Mutating a nanobody against a Lactobacillus PRD domain protein

The starting design is a 125-residue nanobody that sits with CDR1 and CDR3 against a largely helical face of a PRD domain protein from Lactobacillus. All structures and binding outcomes here are computer predictions, based on how a model rates the interface, and none is measured.

Target sequence: MWSFLMQKQTKNKLNMLLQAGKINDLDVEFLNEIDNDLSKYDDGNKEEMLLIHVAMTISRQRNNEMIDVMPADLWQQIENKPVFQRAKQYWLEKKAKSPIILSKDEDQYIIMHIVNVLSKGGH

Starting nanobody: AVQLQASGGGFVQPGGSLRLSCAASGFPFRLLYFGWFRQAPGKEREFVSAISGRGGRTYYADSVKGRFTISRDNSKNTVYLQMNSLRAEDTATYYCAAQFYGGPLSPEQELYMYWGQGTQVTVSS

Predicted complex (target, then binder):
Amino acid sequence: MWSFLMQKQTKNKLNMLLQAGKINDLDVEFLNEIDNDLSKYDDGNKEEMLLIHVAMTISRQRNNEMIDVMPADLWQQIENKPVFQRAKQYWLEKKAKSPIILSKDEDQYIIMHIVNVLSKGGH
Amino acid sequence: AVQLQASGGGFVQPGGSLRLSCAASGFPFRLLYFGWFRQAPGKEREFVSAISGRGGRTYYADSVKGRFTISRDNSKNTVYLQMNSLRAEDTATYYCAAQFYGGPLSPEQELYMYWGQGTQVTVSS
């Protein structure tokens, strides 16, 4: 069951992935933990993108699917954000609790989404 | 949120051509994968075409291959569907949709999280 604090629109999109078999109940628990940690930093829009991307990362990994390489110029912009080190540290710690082992190829995209979530809030 | 606005539909005779456009905003355009889907009255929505974030990979339903071309213009944040040699069976509402998670292009509509308004294409004598 999704967190009660999670935005309704986000729940709807994640439920579509759950019903389609792209994620499972252990993934729901993992995504709820991320929502509990980060929902306070965002109006809901950027956190929705993060949660959907993590769900799709899990689905890709289970299906042995690859992801496009992030454009280097976009990644460089992300690395220069004030919250970058905080976002990177959070993801490396949280990634270790994932229900499955997640590819390093996904890290840049997920860190980008976390940077976006943290950039407006500060705290 | 990703915002998608489809346009360019209209009435055309069999054998004619139309170009659909889908303008996108709200996320870095180069990280969005796009798909075109269509739905005729009384039928299920079906996949038409898809394009990757950097435009290097495309995918087409068998029914449109060779007649339709998907493309993107990153400077205008817009995706196009060039439809040539149109047939009556191409009559449908056409939808653009976005998938912003890289990876293999997919015809599965469940993987497209954001959808534009439809634009009507009518092919008739």
């Amino acid at each position: 069951m999704w967190s009660f604090l999670m935005q309704k629109q986000t729940k709807n999109k994640l439920n579509m992935l759950l019903q389609a078999g792209k994620i499972n109940d252990l993934d729901v628990e993992f995504l709820n933990e991320i929502d509990n940690d980060l929902s306070k930093y965002d109006d809901g829009n950027k956190e929705e993108m993060l949660l959907i991307h993590v769900a799709m990362t899990i689905s890709r990994q289970r299906n042995n699917e690859m992801i496009d390489v992030m454009p280097a110029d976009l990644w460089q912009q992300i690395e220069n954000k004030p919250v970058f080190q905080r976002a990177k540290q959070y993801w490396l710690e949280k990634k270790a609790k994932s229900p499955i082992i997640l590819s390093k190829d996904e890290d840049q995209y997920i860190i980008m989404h976390i940077v976006n979530v943290l950039s407006k809030g500060g705290h | 949120a990703v915002q998608l606005q489809a346009s360019g539909g209209g009435f055309v005779q069999p054998g004619g051509s139309l170009r659909l456009s889908c303008a996108a905003s709200g996320f870095p355009f180069r990280l969005l994968y796009f798909g075109w889907f269509r739905q005729a009255p009384g039928k299920e929505r079906e996949f038409v075409s898809a394009i990757s974030g950097r435009g290097g990979r495309t995918y087409y339903a068998d029914s449109v291959k060779g007649r339709f071309t998907i493309s993107r213009d990153n400077s205008k944040n817009t995706v196009y569907l060039q439809m040539n040699s149109l047939r009556a069976e191409d009559t449908a509402t056409y939808y653009c949709a976005a998938q912003f998670y890289g990876g293999p292009l997919s015809p599965e509509q469940e993987l497209y999280m954001y959808w534009g308004q439809g634009t009507q294409v009518t092919v008739s004598s």

Numbering runs sequentially along each chain, without an antibody scheme. The binder's Phe27 and Phe100 share target Met49, while its Leu31 lies among target Pro71, Leu74, Tyr109 and Met112. Binder Leu111 covers target Met56, and binder Met113 meets target Leu17 and Ile52. Around these apolar contacts, the binder's Arg30 and Glu108 form salt bridges with target Asp73 and Lys22, and its Tyr33 and Tyr114 hydrogen-bond to target Asp68 and Glu48. Each mutant is built on the best design so far, the incumbent, and compared with it.

The first mutant has phenylalanine in place of Gly26, asparagine in place of Arg54, serine in place of Gly103 and isoleucine in place of Leu111. Predicted affinity is essentially unchanged, so the starting design stays. The new Phe26 reaches target Met49, but binder Phe27 loses its hold on target Met49, Met112 and His113, and the isoleucine only grazes target Met56. The gains and losses may simply cancel.

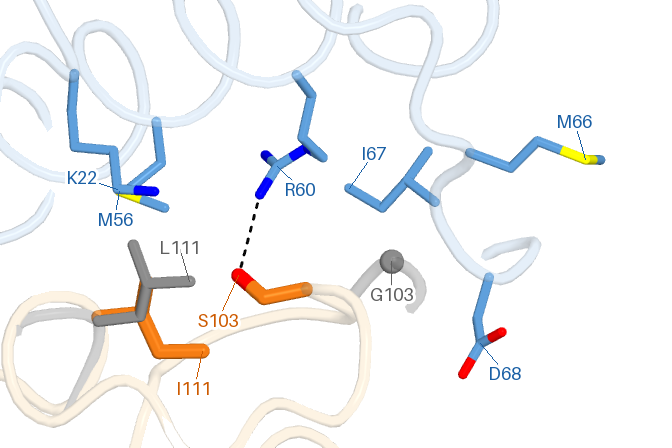
Serine in place of Gly103 and isoleucine in place of Leu111 near target Lys22, Met56 and Arg60, with old side chains gray, new ones orange and target residues blue. Dashes in these pictures mark polar contacts in a single prediction; a bond that most other predictions lack is treated as absent in the text.

With methionine in place of Arg30 and arginine in place of Pro104, the modelled interaction gets stronger, and this mutant becomes the incumbent. The proline merely rested against target Glu65, whereas the arginine keeps that contact and adds a salt bridge. The methionine gives up both the bridge to target Asp73 and the contact with target Leu74. The new charge pair is the likelier source of the gain, though the mutations arrive together.

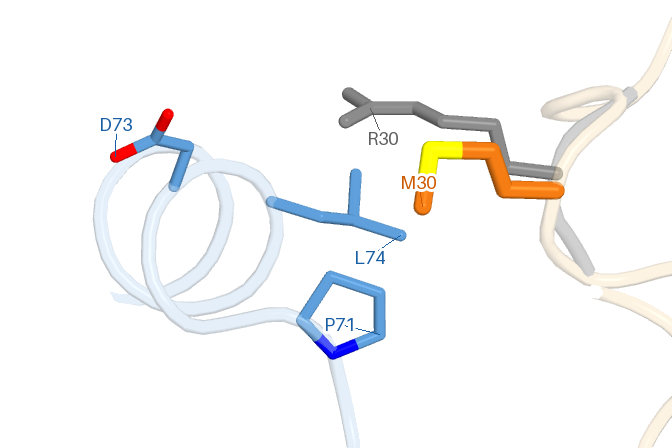
Methionine in place of Arg30, with target Pro71, Asp73 and Leu74.

Phenylalanine in place of Arg54 and tyrosine in place of Phe100 give a far lower predicted affinity, and both are dropped. In the incumbent, Arg54 hydrogen-bonds to the backbone of target Val69, and the binder's Phe100 nestles among target Met49, Ile52, His53 and His113. An added hydroxyl could be costly to bury there, but the mutant cannot be placed reliably, so that is conjecture.

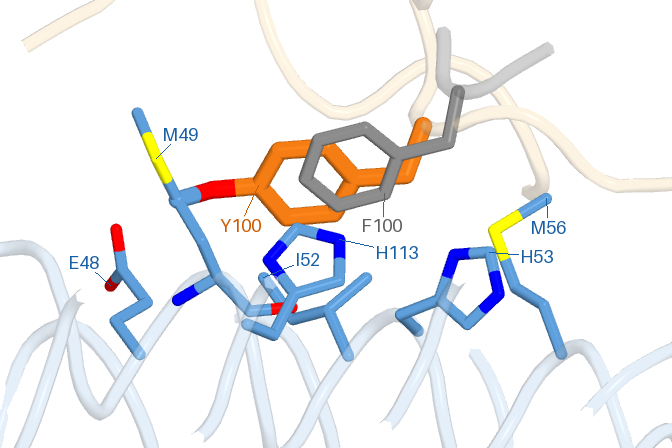
Tyrosine in place of Phe100, with target Met49, Ile52, His53 and His113.

Next come tyrosine in place of Leu31, tryptophan in place of both Gly103 and Glu108, and lysine in place of Glu110. The modelled interaction gets much weaker, and the incumbent stands. No trustworthy arrangement of the complex emerges. The mutations remove the acid that paired with target Lys22 and enlarge a leucine fitted against target Pro71, Leu74 and Met112, so lost charge pairing and crowding are both plausible.

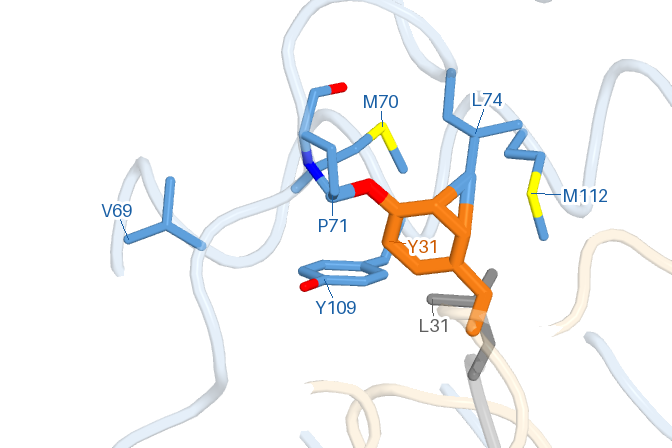
Tyrosine in place of Leu31, with target Pro71, Leu74, Tyr109 and Met112.

A mutant with glutamate in place of both Gly102 and Tyr114, lysine in place of Glu110 and tryptophan in place of Leu111 has much lower predicted affinity and is set aside. Its position on the target is uncertain. Judging from the incumbent, the new acids would lie near target Asp68 and Glu48, which could repel them, and tryptophan may be too large for the leucine's place against target Lys22 and Met56.

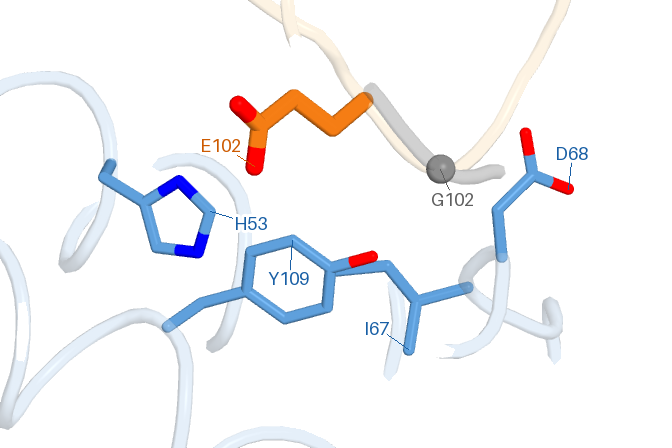
Glutamate in place of Gly102, with target His53, Ile67, Asp68 and Tyr109.

Putting tryptophan in place of Arg54 and tyrosine in place of Arg57 weakens the modelled interaction sharply, and neither is kept. These CDR2 arginines had supplied a hydrogen bond to the backbone of target Val69 and a salt bridge to target Asp68. Aromatic rings presumably serve this acidic loop poorly, although there is no dependable structure to check that against.

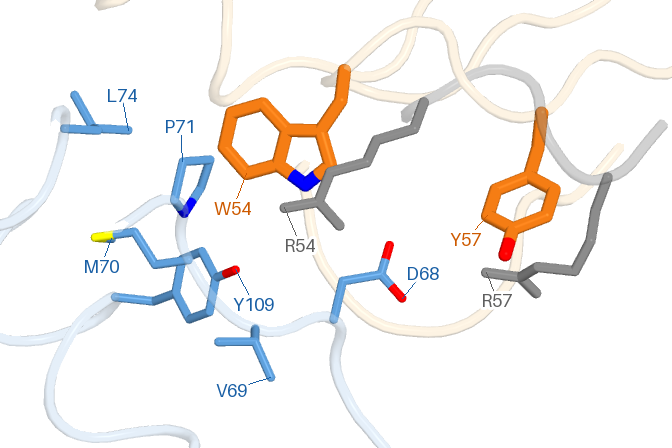
Tryptophan in place of Arg54 and tyrosine in place of Arg57, with target Asp68, Val69 and Pro71.

Tryptophan in place of Phe100, on its own, leaves predicted affinity about level and is not adopted. The larger ring retains target Met49 but lets go of target Ile52, His53 and His113. Nearby, binder Tyr101 shifts its packing from target Asp68 to His53, and binder Gly102 gains a backbone hydrogen bond with that aspartate. The loop seems to accommodate the bulk without profiting from it.

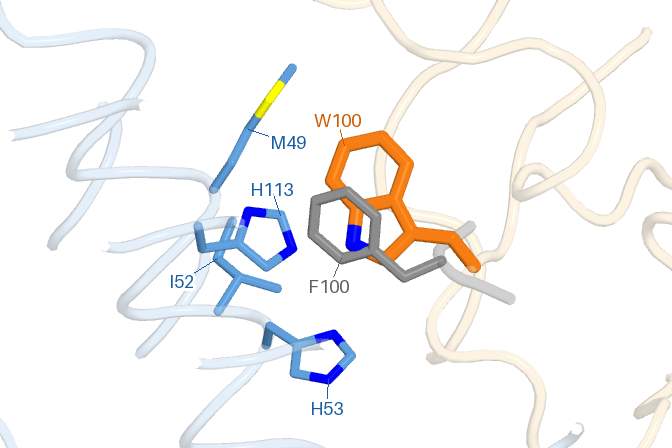
Tryptophan in place of Phe100, with target Met49, Ile52, His53 and His113.

With methionine in place of Arg54 and glycine in place of Tyr101, predicted affinity is higher, and both mutations carry forward. The methionine exchanges the hydrogen bond to target Val69 for apolar contact with target Pro71. Removing the tyrosine sacrifices contacts with target Asp68 and Tyr109, but binder Gly102 now bonds to target Asp68, backbone to backbone. Glycine may let the main chain settle closer, though the two mutations' shares cannot be separated.

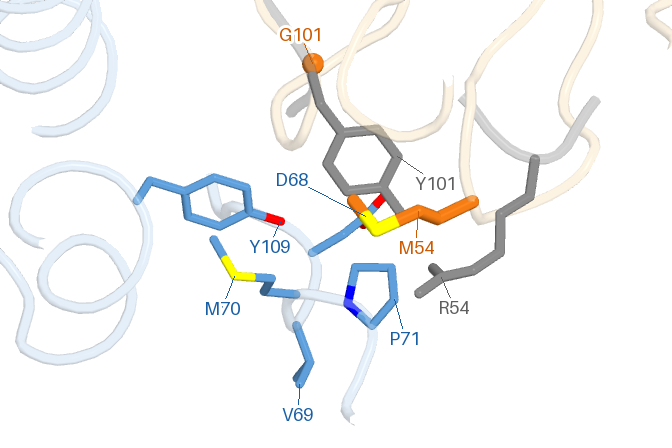
Glycine in place of Tyr101 and methionine in place of Arg54, with target Asp68, Val69, Pro71 and Tyr109.

Tyrosine in place of Gly103 and arginine in place of Tyr114 make the modelled interaction far weaker, leaving the incumbent as it is. The new tyrosine lies against target Met56 and Arg60, but binder Phe100 loses target Ile52, His53 and His113. The arginine turns a hydrogen bond with target Glu48 into a salt bridge, while bringing its positive charge close to target Lys13. Repulsion and a displaced CDR3 could each outweigh the added contacts.

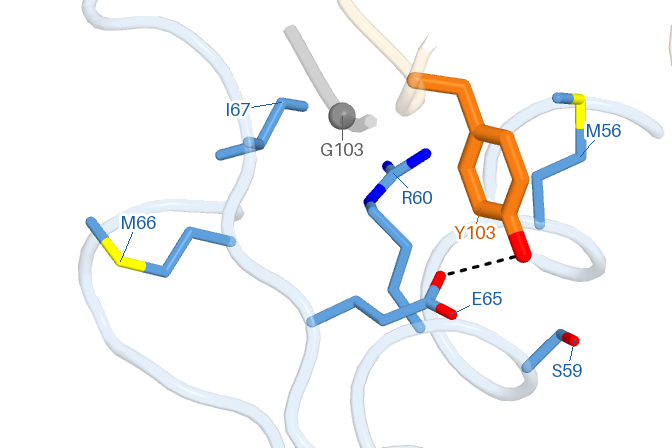
Tyrosine in place of Gly103, with target Met56, Arg60 and Ile67.

Arginine in place of Met30, a lone reversion, raises predicted affinity and gives a new incumbent. Where methionine only brushed target Pro71, arginine recovers the salt bridge with target Asp73 and lies along target Leu74. Its long aliphatic stem and charged tip appear to suit this pair of neighbours. It also suggests that binder Arg104 drove the earlier gain despite the methionine.

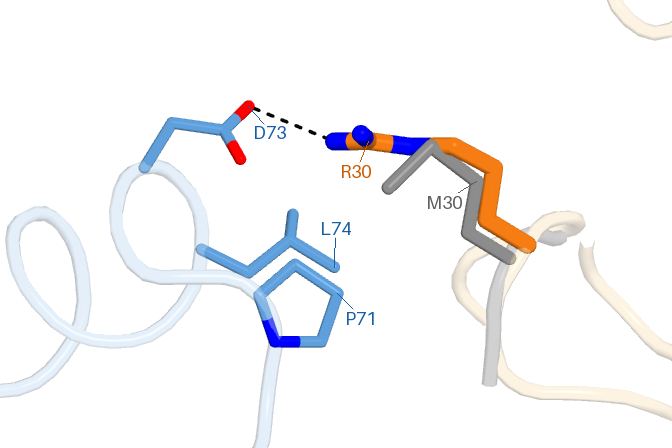
Arginine in place of Met30, with target Pro71, Asp73 and Leu74.

The next mutant carries isoleucine in place of both Pro28 and Phe34, leucine in place of Phe100 and proline in place of Gly102. The modelled interaction gets stronger, and all four are kept. The glycine's backbone bond to target Asp68 gives way to a proline that sits against target His53, Ile67 and Tyr109 and hydrogen-bonds through its backbone to target Arg60. The leucine holds target Met49 and Ile52 but releases the histidines. Binder Ile28 newly reaches target Leu74, while binder position 34 still makes no steady contact. Better apolar fit and a stiffer CDR3 are reasonable explanations, but no single mutation can be credited.

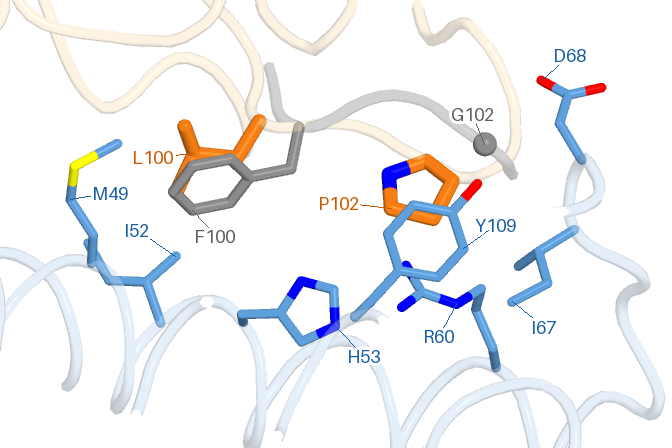
Proline in place of Gly102 and leucine in place of Phe100, with target Met49, Ile52, His53, Arg60, Ile67 and Tyr109.

Valine in place of Phe27 lowers predicted affinity, so the phenylalanine stays. Valine still touches target Met49 but no longer reaches target His113. Contacts shift elsewhere too: some are gained, but the binder's backbone bonds to target Arg60 and Lys13 disappear. Since this mutation stands alone, the ring's reach probably matters.

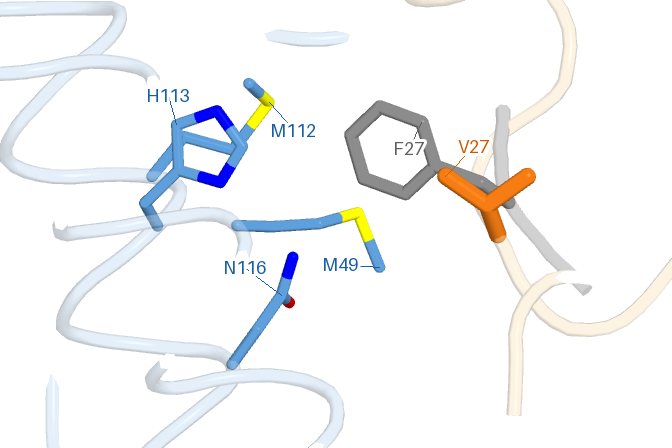
Valine in place of Phe27, with target Met49, Met112 and His113.

With glycine in place of Leu111 and leucine in place of Tyr114, predicted affinity is far lower, and the pair is discarded. Glycine has no side chain to cover target Lys22 and Met56. The new leucine cannot hydrogen-bond to target Glu48 and only skims target Asn45. Either loss could account for the drop, and fresh contacts from CDR1 evidently do not compensate.

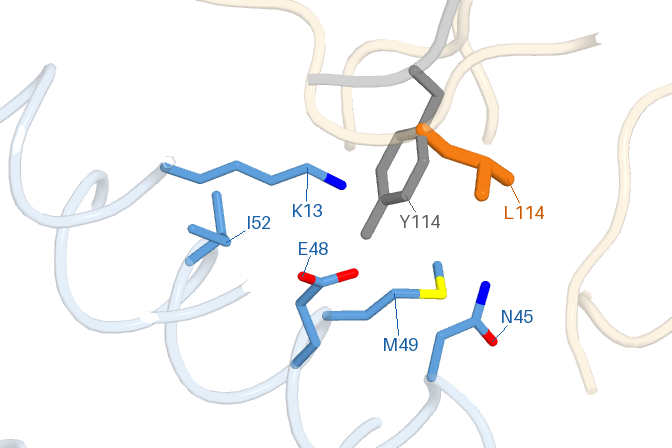
Leucine in place of Tyr114, with target Lys13, Asn45 and Glu48.

Serine in place of Met54 and aspartate in place of Gly56 leave the modelled interaction much the same, and the incumbent remains. The methionine's contacts with target Asp68 and Pro71 vanish, neither new residue engages the target steadily, and binder Leu31 picks up target Leu74. The methionine's packing therefore looks dispensable.

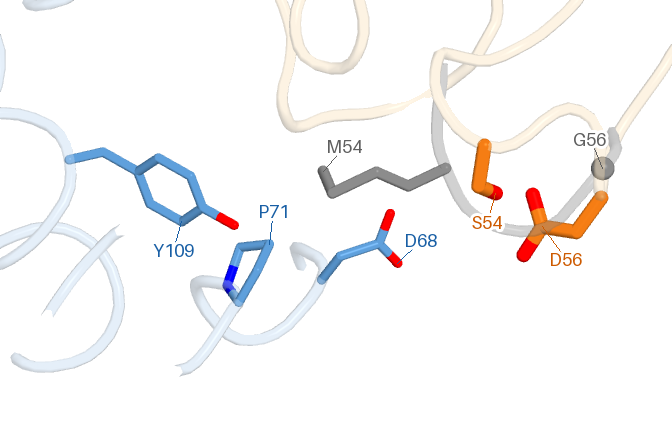
Serine in place of Met54 and aspartate in place of Gly56, with target Asp68, Pro71 and Tyr109.

Given tryptophan in place of Arg30 and proline in place of Gly103, the modelled interaction gets much weaker, and neither is retained. Tryptophan spreads over target Met70, Pro71, Leu74 and Tyr109, but forfeits the salt bridge to target Asp73, and binder Ile28 loses target Leu74. Proline, like the glycine before it, hardly meets target Arg60. The missing charge pair or a constrained CDR3 backbone may be responsible.

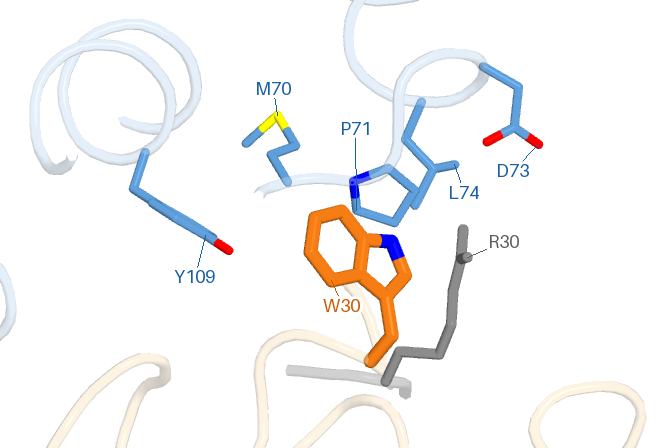
Tryptophan in place of Arg30, with target Met70, Pro71, Asp73, Leu74 and Tyr109.

The best design overall differs from the start in carrying Ile28, Ile34, Met54, Leu100, Gly101, Pro102 and Arg104. Its predicted affinity is far higher than the starting design's, and its interface is modelled with confidence.

Final nanobody: AVQLQASGGGFVQPGGSLRLSCAASGFIFRLLYIGWFRQAPGKEREFVSAISGMGGRTYYADSVKGRFTISRDNSKNTVYLQMNSLRAEDTATYYCAAQLGPGRLSPEQELYMYWGQGTQVTVSS

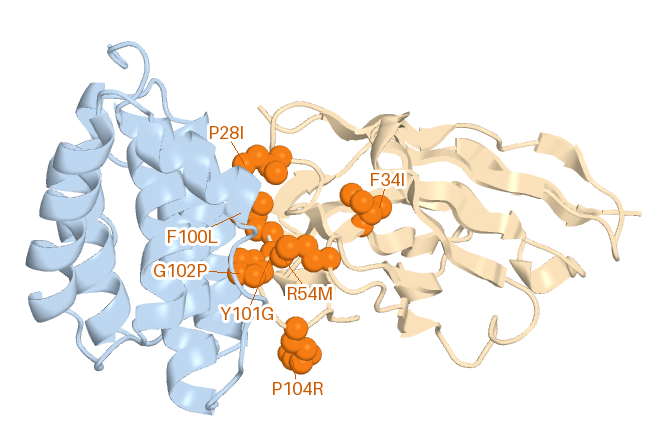
The whole final complex, with the target pale blue, the binder pale orange and side chains that differ from the start as orange spheres.

Against this target, the predictions favor well-fitted apolar side chains bordered by complementary charges. The clearest preferences, from single mutations, are binder Phe27 spanning target Met49 and His113, and binder Arg30 paired with target Asp73. Combined mutations support arginine at binder position 104 facing target Glu65, and a compact Leu100, Gly101, Pro102 stretch in CDR3 across target Met49, Ile52, His53 and Ile67. The predictions also favor keeping a medium aliphatic side chain at binder position 111 by target Met56, and the binder's Tyr114, Arg57 and Glu108 opposite target Glu48, Asp68 and Lys22, respectively.

They favor keeping binder position 103 small and flexible, and disfavor aromatics at binder position 54, charge at binder position 114 and acid at binder position 102, although each of those warnings comes from mutants with several changes. Throughout, a large ring that adds surface at the expense of an established salt bridge or a neighbour's fit brings no predicted benefit.